Design review of a minibinder against a TIGR01244 family sulfur transferase

The target was a TIGR01244 family sulfur transferase from Kordiimonadales, or possibly one domain of it: MTDFRQVTDLISVAPQISEEDIDRAAADGVKLIICNRPDGEEAGQPPLAELKAHAAAKGIPLVLIPIASGQFTLDAVQQMAASLKEADGEKVLAYCRSGTRSCVLWAMAEAYTKGLSTDELIERGAVAGYDLAPMAAMFENLRAMEA

The starting binder was: QTEEEKVKEAKKEFKKIVREYIKENGGTGEKEFIFQQSLFPEFNILLQEDPNALKKLYEEVKQ

Folding the sequences together gives this model.
């Protein structure tokens, strides 16, 4: 069973999830699942279409915002920010292979929308098991955009 | 190498990359370009002093 790593009251991140994990997410009240892992990235990876169908059967949209080879783009940051805004305070689960891309993209989206300070992003990432401290300068750059 | 010298070298390198980018792309995509450069550690020293440093240096070259 994949570990759901709470980042805030509203979002958790995880390594690759299964259909059983989607059932647990539904029971926990998750209303949106975000996949940050490209489909077919690794042999044996659950097909995205099957996960989407399973989530839909539980009434949960599963959307893809892929981060290939760790290459973040501003478009992906904007899509993440839009998805979190659309969730409108409902619980969200984001996943990739290890949870790292999902956690980083969450932090980038928060910095870009000026939601949490850089120190808060690093603290919440650390609680979830991710070291975001090396990215502090990049978070400040995102926060300064369109200030 | 002093902190001041490191800042000067980082500014020079970033401006060089901006000139090459504008030559090849005509200056479209400024926000995406600045975001991408912020991912490289060598420019952290600029961003630590001023979160708007990369945008300001980009605009200096574009003028």
């Amino acid at each position: 069973m994949t570990d759901f790593r709470q980042v805030t009251d509203l979002i958790s991140v995880a390594p690759q999830i299964s259909e059983e994990d989607i059932d647990r997410a539904a029971a926990d009240g998750v209303k949106l699942i975000i996949c940050n892992r490209p489909d077919g990235e690794e042999a044996g990876q659950p097909p995205l279409a099957e996960l989407k169908a399973h989530a839909a059967a539980k009434g949960i949209p599963l959307v893809l915002i892929p981060i290939a080879s760790g290459q973040f783009t501003l478009d992906a940051v904007q899509q993440m920010a839009a998805s979190l805004k659309e969730a409108d305070g409902e619980k969200v689960l984001a996943y990739c292979r290890s949870g790292t891309r999902s956690c980083v993209l969450w932090a980038m989206a928060e910095a870009y929308t000026k939601g949490l300070s850089t120190d808060e992003l690093i603290e919440r990432g650390a609680v979830a098991g991710y070291d975001l401290a090396p990215m502090a300068a990049m978070f400040e750059n995102l926060r300064a955009m369109e200030a | 190498q002093t902190e001041e010298e490191k800042v000067k070298e980082a500014k020079k390198e970033f401006k060089k990359i901006v000139r090459e980018y504008i030559k090849e792309n005509g200056g479209t995509g400024e926000k995406e370009f600045i975001f991408q450069q912020s991912l490289f550690p060598e420019f952290n020293i600029l961003l630590q002093e001023d979160p708007n440093a990369l945008k300001k240096l980009y605009e200096e070259v574009k003028q």

All structures and outcomes described here were predicted by computation rather than measured, and real binding may differ.

Mutating leucine 39 to histidine left the design a far weaker predicted binder. Leu39, on the binder's second helix, had rested against the target's Met138, and with histidine there was no reliable bound arrangement. A polar ring probably made a poor partner for the greasy methionine side chain. Leucine stayed.

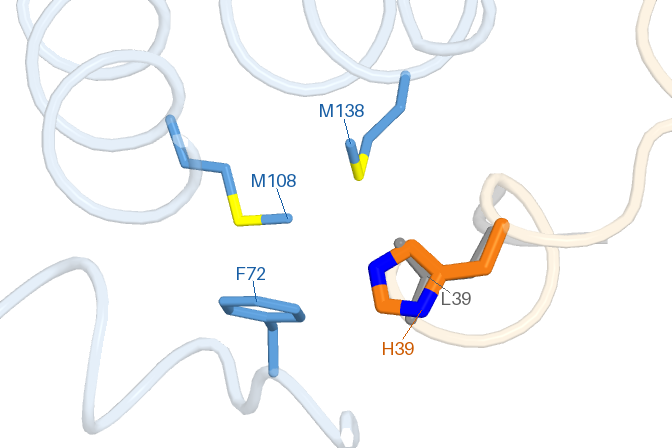
Leucine 39 to histidine, with the old side chain in gray, the new one in orange and the target's Phe72, Met108 and Met138 in blue. Dashes in these pictures mark polar contacts in a single prediction; a bond that most other predictions lack is treated as absent in the text.

Against the starting design, serine 38 to glycine was predicted to be far better. Ser38 had packed against the target's Met138 and Asn141 and hydrogen bonded to the latter, whereas glycine only grazed them. Asn141 now bonded to the backbone of the binder's Ile34, and the binder's Lys31 reached the target's Met145. Removing the side chain may have let the second helix settle more snugly. This variant became the working design.

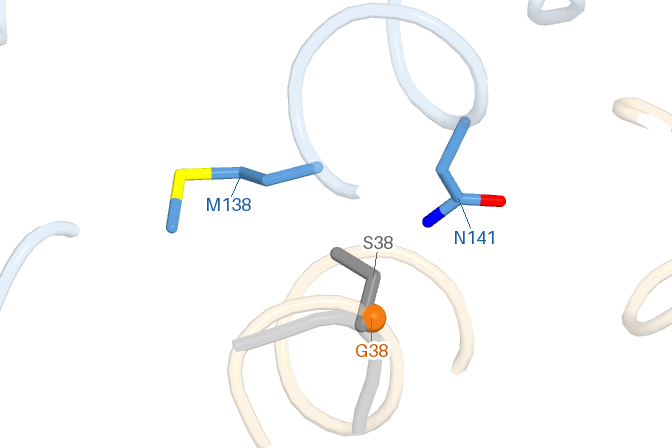
Serine 38 to glycine, beside the target's Met138 and Asn141.

Applied to that design, asparagine 44 to histidine yielded a looser binder in the model. Both side chains, on the binder's third helix, lay against the target's Ala137, so the contacts did not explain the loss. Asn44 was retained.

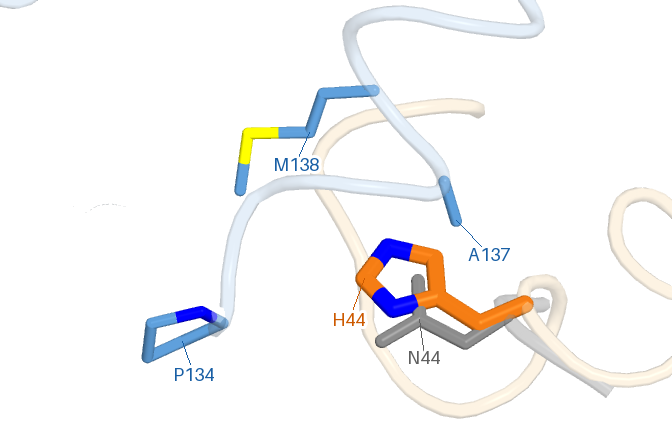
Asparagine 44 to histidine, near the target's Pro134, Ala137 and Met138.

Predicted affinity was severely compromised by glutamate 32 to aspartate together with phenylalanine 35 to arginine. Glu32 had leaned on the target's Leu74 and hydrogen bonded to its backbone, while Phe35 had sat among the target's Phe72, Thr73, Leu74, Val77, Met108 and Leu142. The variant could not be placed with confidence. A charge in that largely hydrophobic pocket was a likely cause, although the shorter aspartate may also have fallen short of its partner.

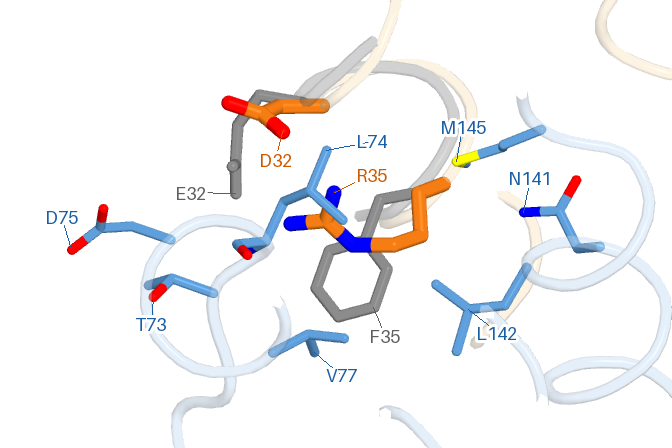
Glutamate 32 to aspartate and phenylalanine 35 to arginine, laid onto the earlier design's pose near the target's Thr73, Leu74, Val77 and Leu142.

Lysine 31 to arginine with glutamate 32 to alanine made for a much weaker predicted binder. Lys31 had touched the target's Leu74 and Met145 and hydrogen bonded to its Tyr112 and the backbone of its Glu146. Alanine could not supply the side-chain hydrogen bond that Glu32 had made, and no convincing complex emerged. Either mutation could have been responsible, and neither was kept.

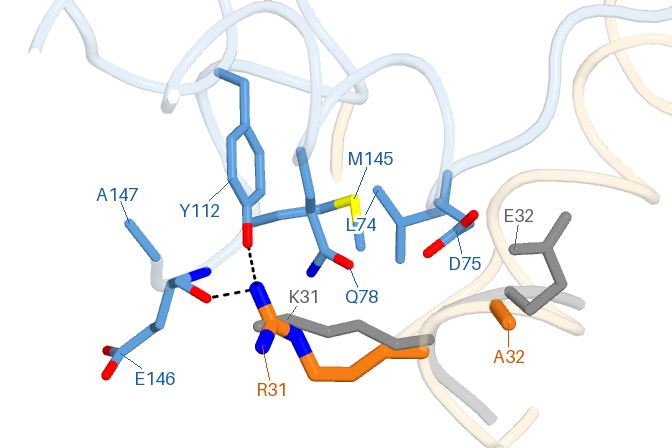
Lysine 31 to arginine and glutamate 32 to alanine, with the target's Leu74, Tyr112, Met145 and Glu146.

Compared with the working design, phenylalanine 35 to methionine plus leucine 47 to methionine was computed to be far worse. Phe35 had filled the hydrophobic pocket and Leu47 had covered the target's Ala137 and Asn141, but the variant's placement was uncertain. Since methionine is also nonpolar, the result suggested that shape or rigidity mattered at one or both sites.

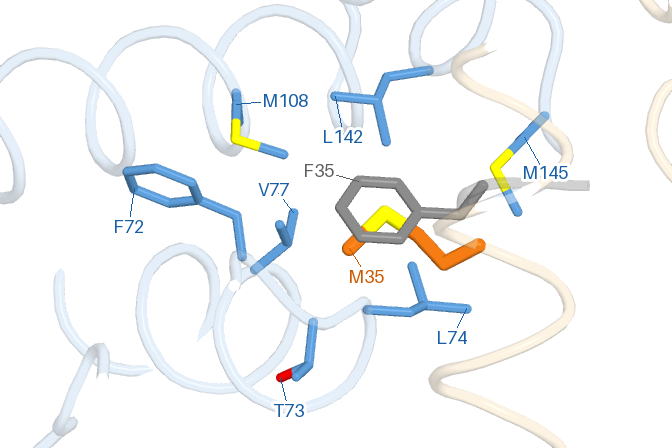
Phenylalanine 35 to methionine, among the target's Phe72, Leu74, Val77, Met108 and Leu142.

Introducing phenylalanine 35 to threonine and asparagine 44 to leucine gave a binder expected to hold the target much more loosely. No dependable binding mode remained. The small, polar threonine probably left much of the phenylalanine's pocket empty, though the effect of leucine beside the target's Ala137 could not be separated out.

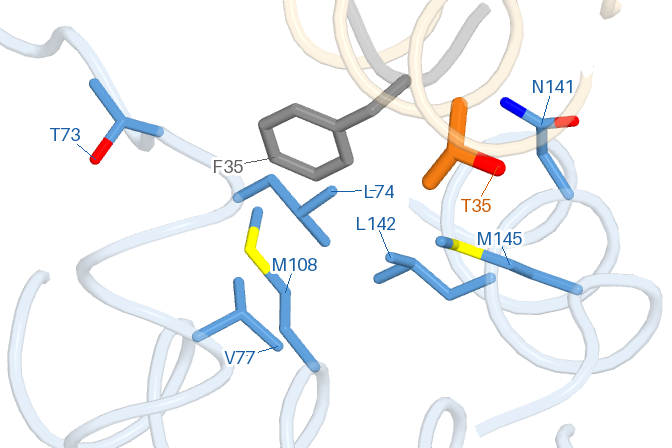
Phenylalanine 35 to threonine, facing the target's Leu74, Val77, Met108 and Leu142.

Modelled affinity fell sharply with lysine 55 to glutamine. Lys55, on the binder's fourth helix, had made no lasting contact with the target, yet the variant had no well-defined bound position. The contacts offered no explanation, although the lysine's charge may have supported the binder's own fold.

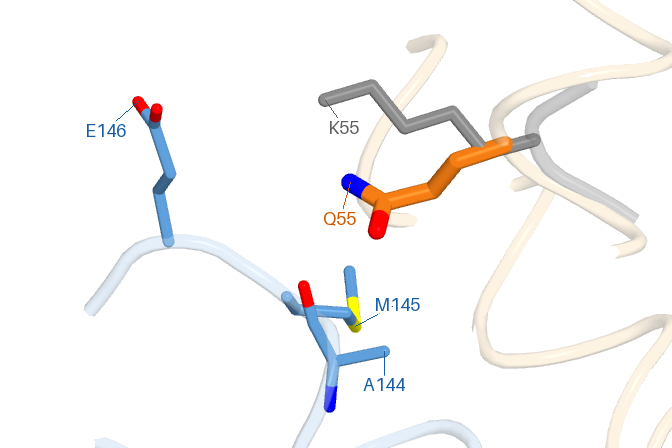
Lysine 55 to glutamine, shown with the target's Ala144, Met145 and Glu146.

Asparagine 44 to methionine left the binder far weaker in the prediction. Asn44 had fitted against the target's Ala137, and with methionine the complex was no longer modelled reliably. Taken with the histidine result, this suggested that the site suited a compact polar side chain better than a larger one.

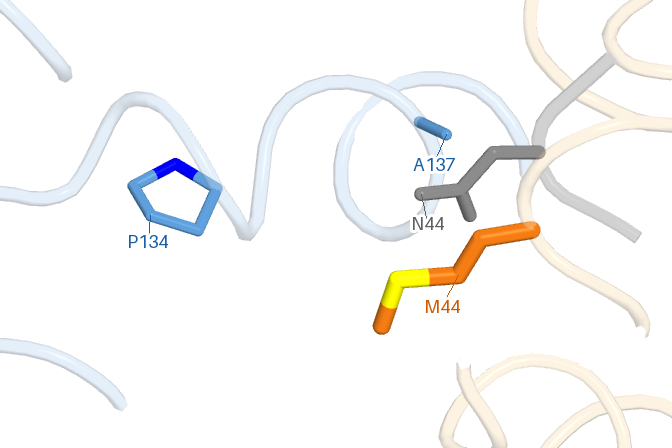
Asparagine 44 to methionine, next to the target's Pro134 and Ala137.

Set against the working design, isoleucine 34 to tyrosine came out far worse in the model. Tyrosine kept the contact with the target's Met145, which the binder's Phe35 now also touched, but the backbone hydrogen bond from position 34 to the target's Asn141 disappeared. The bulky ring may have nudged the helix out of the seating it had gained with Gly38.

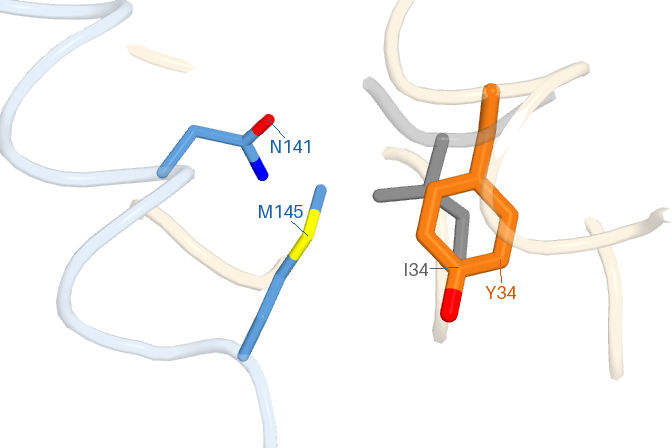
Isoleucine 34 to tyrosine, beside the target's Asn141 and Met145.

Lysine 31 to arginine, applied alone, produced a far looser predicted binder. Arginine preserved the hydrogen bonds to the target's Tyr112 and Glu146 backbone and still met its Met145, but no longer lay against its Leu74. Charge and hydrogen bonding were apparently not enough, and the fit of lysine's slender chain against that leucine seemed to matter too.

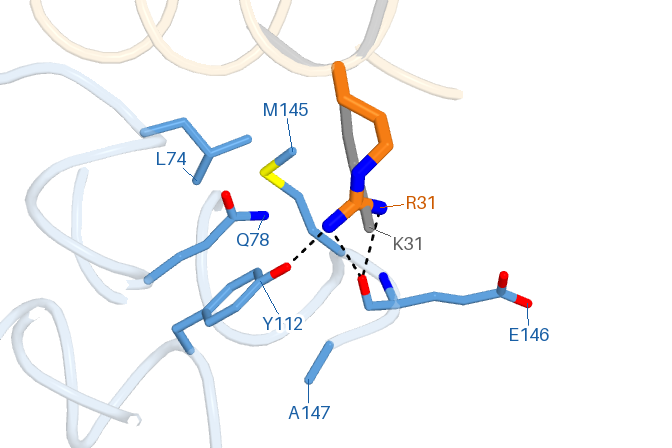
Lysine 31 to arginine, among the target's Leu74, Tyr112, Met145 and Glu146.

Predicted affinity improved with threonine 28 to alanine and leucine 47 to isoleucine. Position 28, in a binder loop, had no persistent target contact before or after. Ile47 kept the leucine's contacts with the target's Ala137 and Asn141 and added its Glu140, while the binder's Lys31 lost touch with the target's Met145. Branching nearer the backbone may have suited this helical surface, though this variant alone could not assign the credit. Both mutations joined Gly38 in the working design.

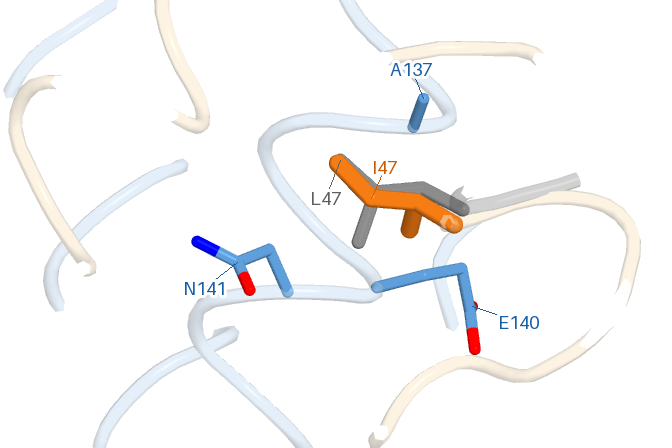
Leucine 47 to isoleucine, against the target's Ala137, Glu140 and Asn141.

In this new background, asparagine 44 to histidine again left a weaker predicted binder. Histidine reached the target's Met138 as well as Ala137, so an added contact did not amount to a better fit. The ring may have crowded a spot that asparagine occupied comfortably.

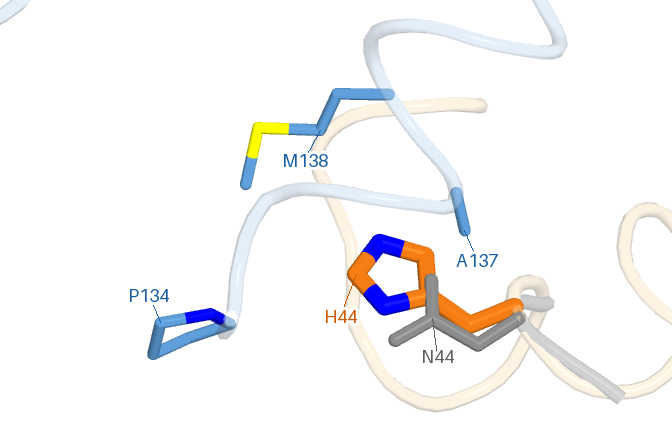
Asparagine 44 to histidine, alongside the target's Pro134, Ala137 and Met138.

Relative to the working design, glutamate 49 to glutamine with lysine 55 to glutamine was predicted to be far worse. Neither position engaged the target consistently in either form, but the binder's Ile34 lost its packing against the target's Met145. An indirect effect of removing the charges was plausible. The mutation at 55 had already been damaging alone, while the part played by 49 remained unknown.

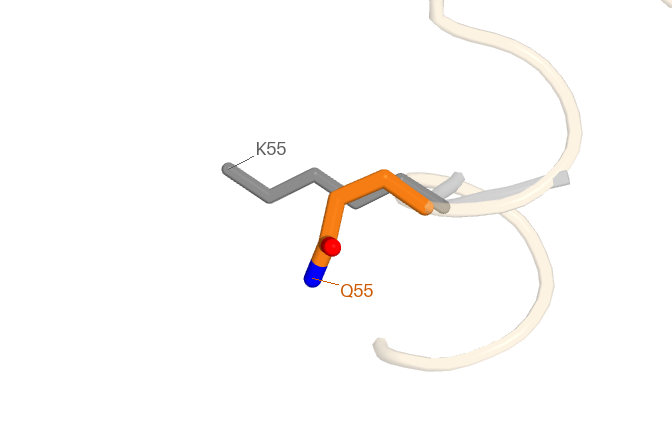
Lysine 55 to glutamine, with no target residue close enough to be drawn.

Changing leucine 54 to aspartate yielded a much looser binder in the computation. Leu54, on the fourth helix, had only brushed the target's Asn141, yet the variant found no trustworthy position on the target. The leucine probably helped hold the binder's helices together, a role that a short, charged side chain would fill badly.

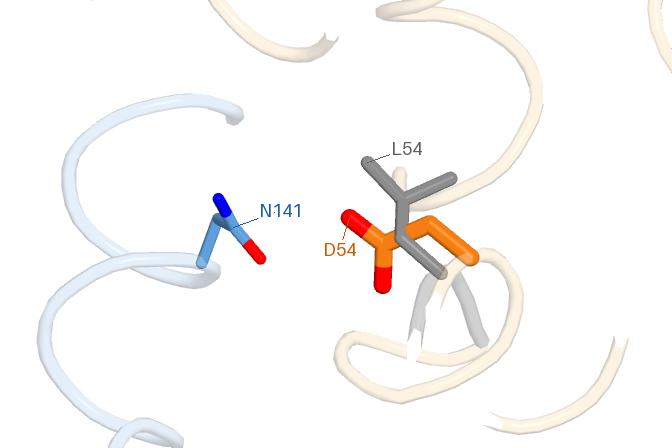
Leucine 54 to aspartate, near the target's Asn141.

Expected affinity was compromised by lysine 11 to glutamate combined with asparagine 44 to histidine. Position 11, on the binder's first helix, formed no stable contact with the target with either charge, and His44 again touched the target's Ala137 and Met138. The loss resembled that from histidine alone, so the charge reversal provided no rescue, and its own effect was unclear.

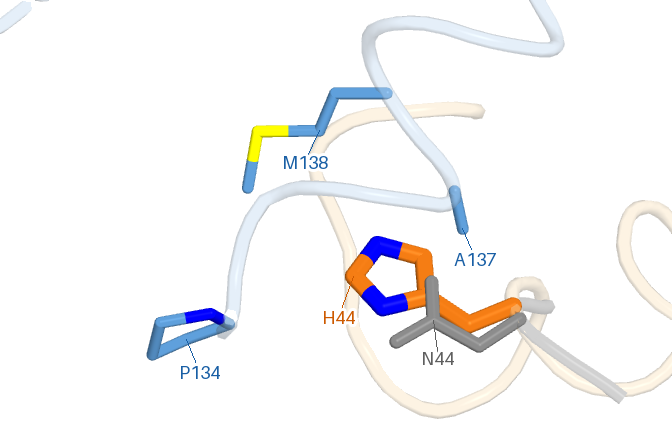
Asparagine 44 to histidine, with the target's Pro134, Ala137 and Met138.

Reverting isoleucine 47 to leucine made the design a weaker predicted binder. Leucine still met the target's Ala137 and Asn141 but gave up its Glu140. Because the binder's Ala28 stayed in place, this variant isolated a benefit from isoleucine, most likely its wider contact with the target helix. Ile47 was kept.

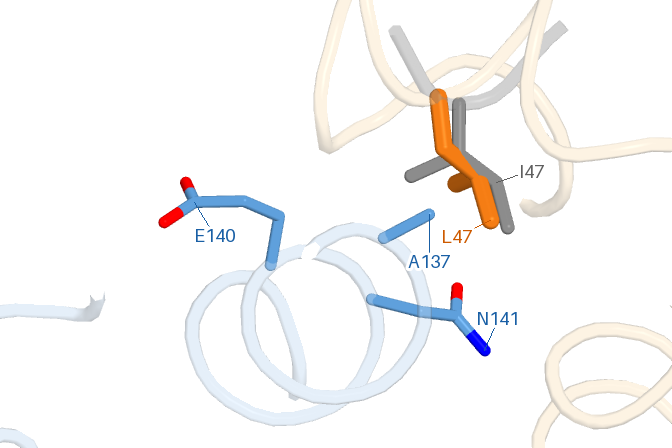
Isoleucine 47 to leucine, beside the target's Ala137, Glu140 and Asn141.

Next to the working design, glycine 27 to leucine was modelled as worse. This loop position had no regular contact with the target in either form, but the target's Met145 gained a contact with the binder's Lys31 and lost the one with its Ile34. Glycine allows backbone angles that leucine resists, so a change in the loop may have shifted the second helix.

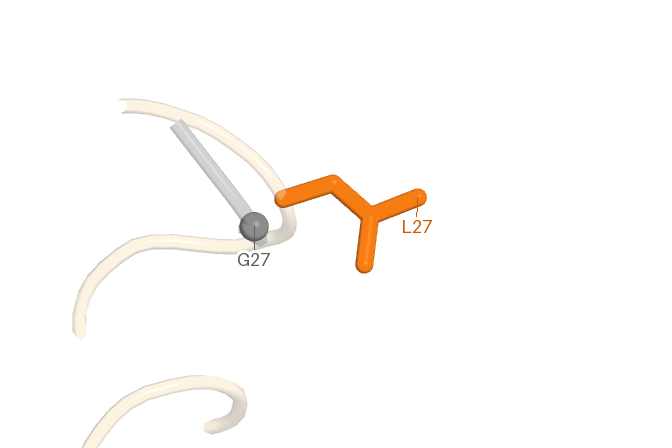
Glycine 27 to leucine, with no target residue within drawing range.

The best design overall carried threonine 28 to alanine, serine 38 to glycine and leucine 47 to isoleucine. It was predicted to bind far better than the starting design, and its interface was modelled with confidence.

Its sequence was: QTEEEKVKEAKKEFKKIVREYIKENGGAGEKEFIFQQGLFPEFNILIQEDPNALKKLYEEVKQ

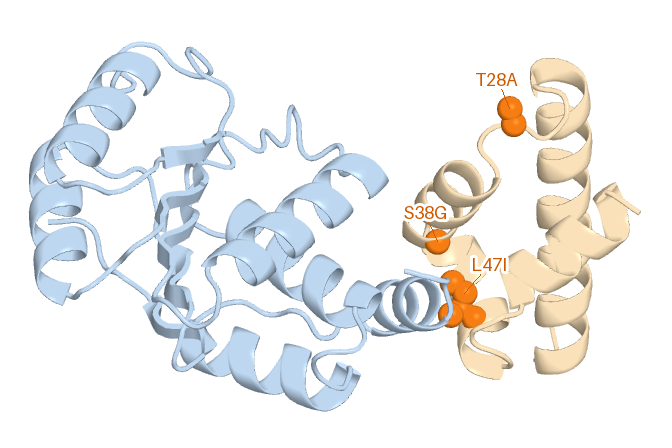
The whole final complex, with the target in pale blue, the binder in pale orange and the side chains that differ from the start as orange spheres.

The predictions favored a binder whose second helix set Phe35 into the target's pocket of Phe72, Thr73, Leu74, Val77, Met108 and Leu142. Every variant that replaced this aromatic ring fared far worse, although each carried a second mutation. Around it, the favored binder residues were aliphatic Leu39 on the target's Met138, aliphatic Ile34 on its Met145, and glycine at 38, which appeared to let the Ile34 backbone bond to the target's Asn141. At binder position 31, lysine was preferred to arginine, combining hydrogen bonds to the target's Tyr112 and Glu146 with packing on its Leu74. The binder's Glu32 and Gln36 bonded to the target backbone at Leu74 and Phe72 respectively, though neither was tested alone.

On the third helix, the predictions favored a compact, polar Asn44 against the target's Ala137 and a branched Ile47 across its Ala137, Glu140 and Asn141. The value of the binder's Ala28 was never established. They argued against histidine at 39, tyrosine at 34 and larger side chains at 44. They also favored keeping the binder's Gly27, Leu54 and Lys55, where mutations lowered predicted binding despite little or no direct contact with the target.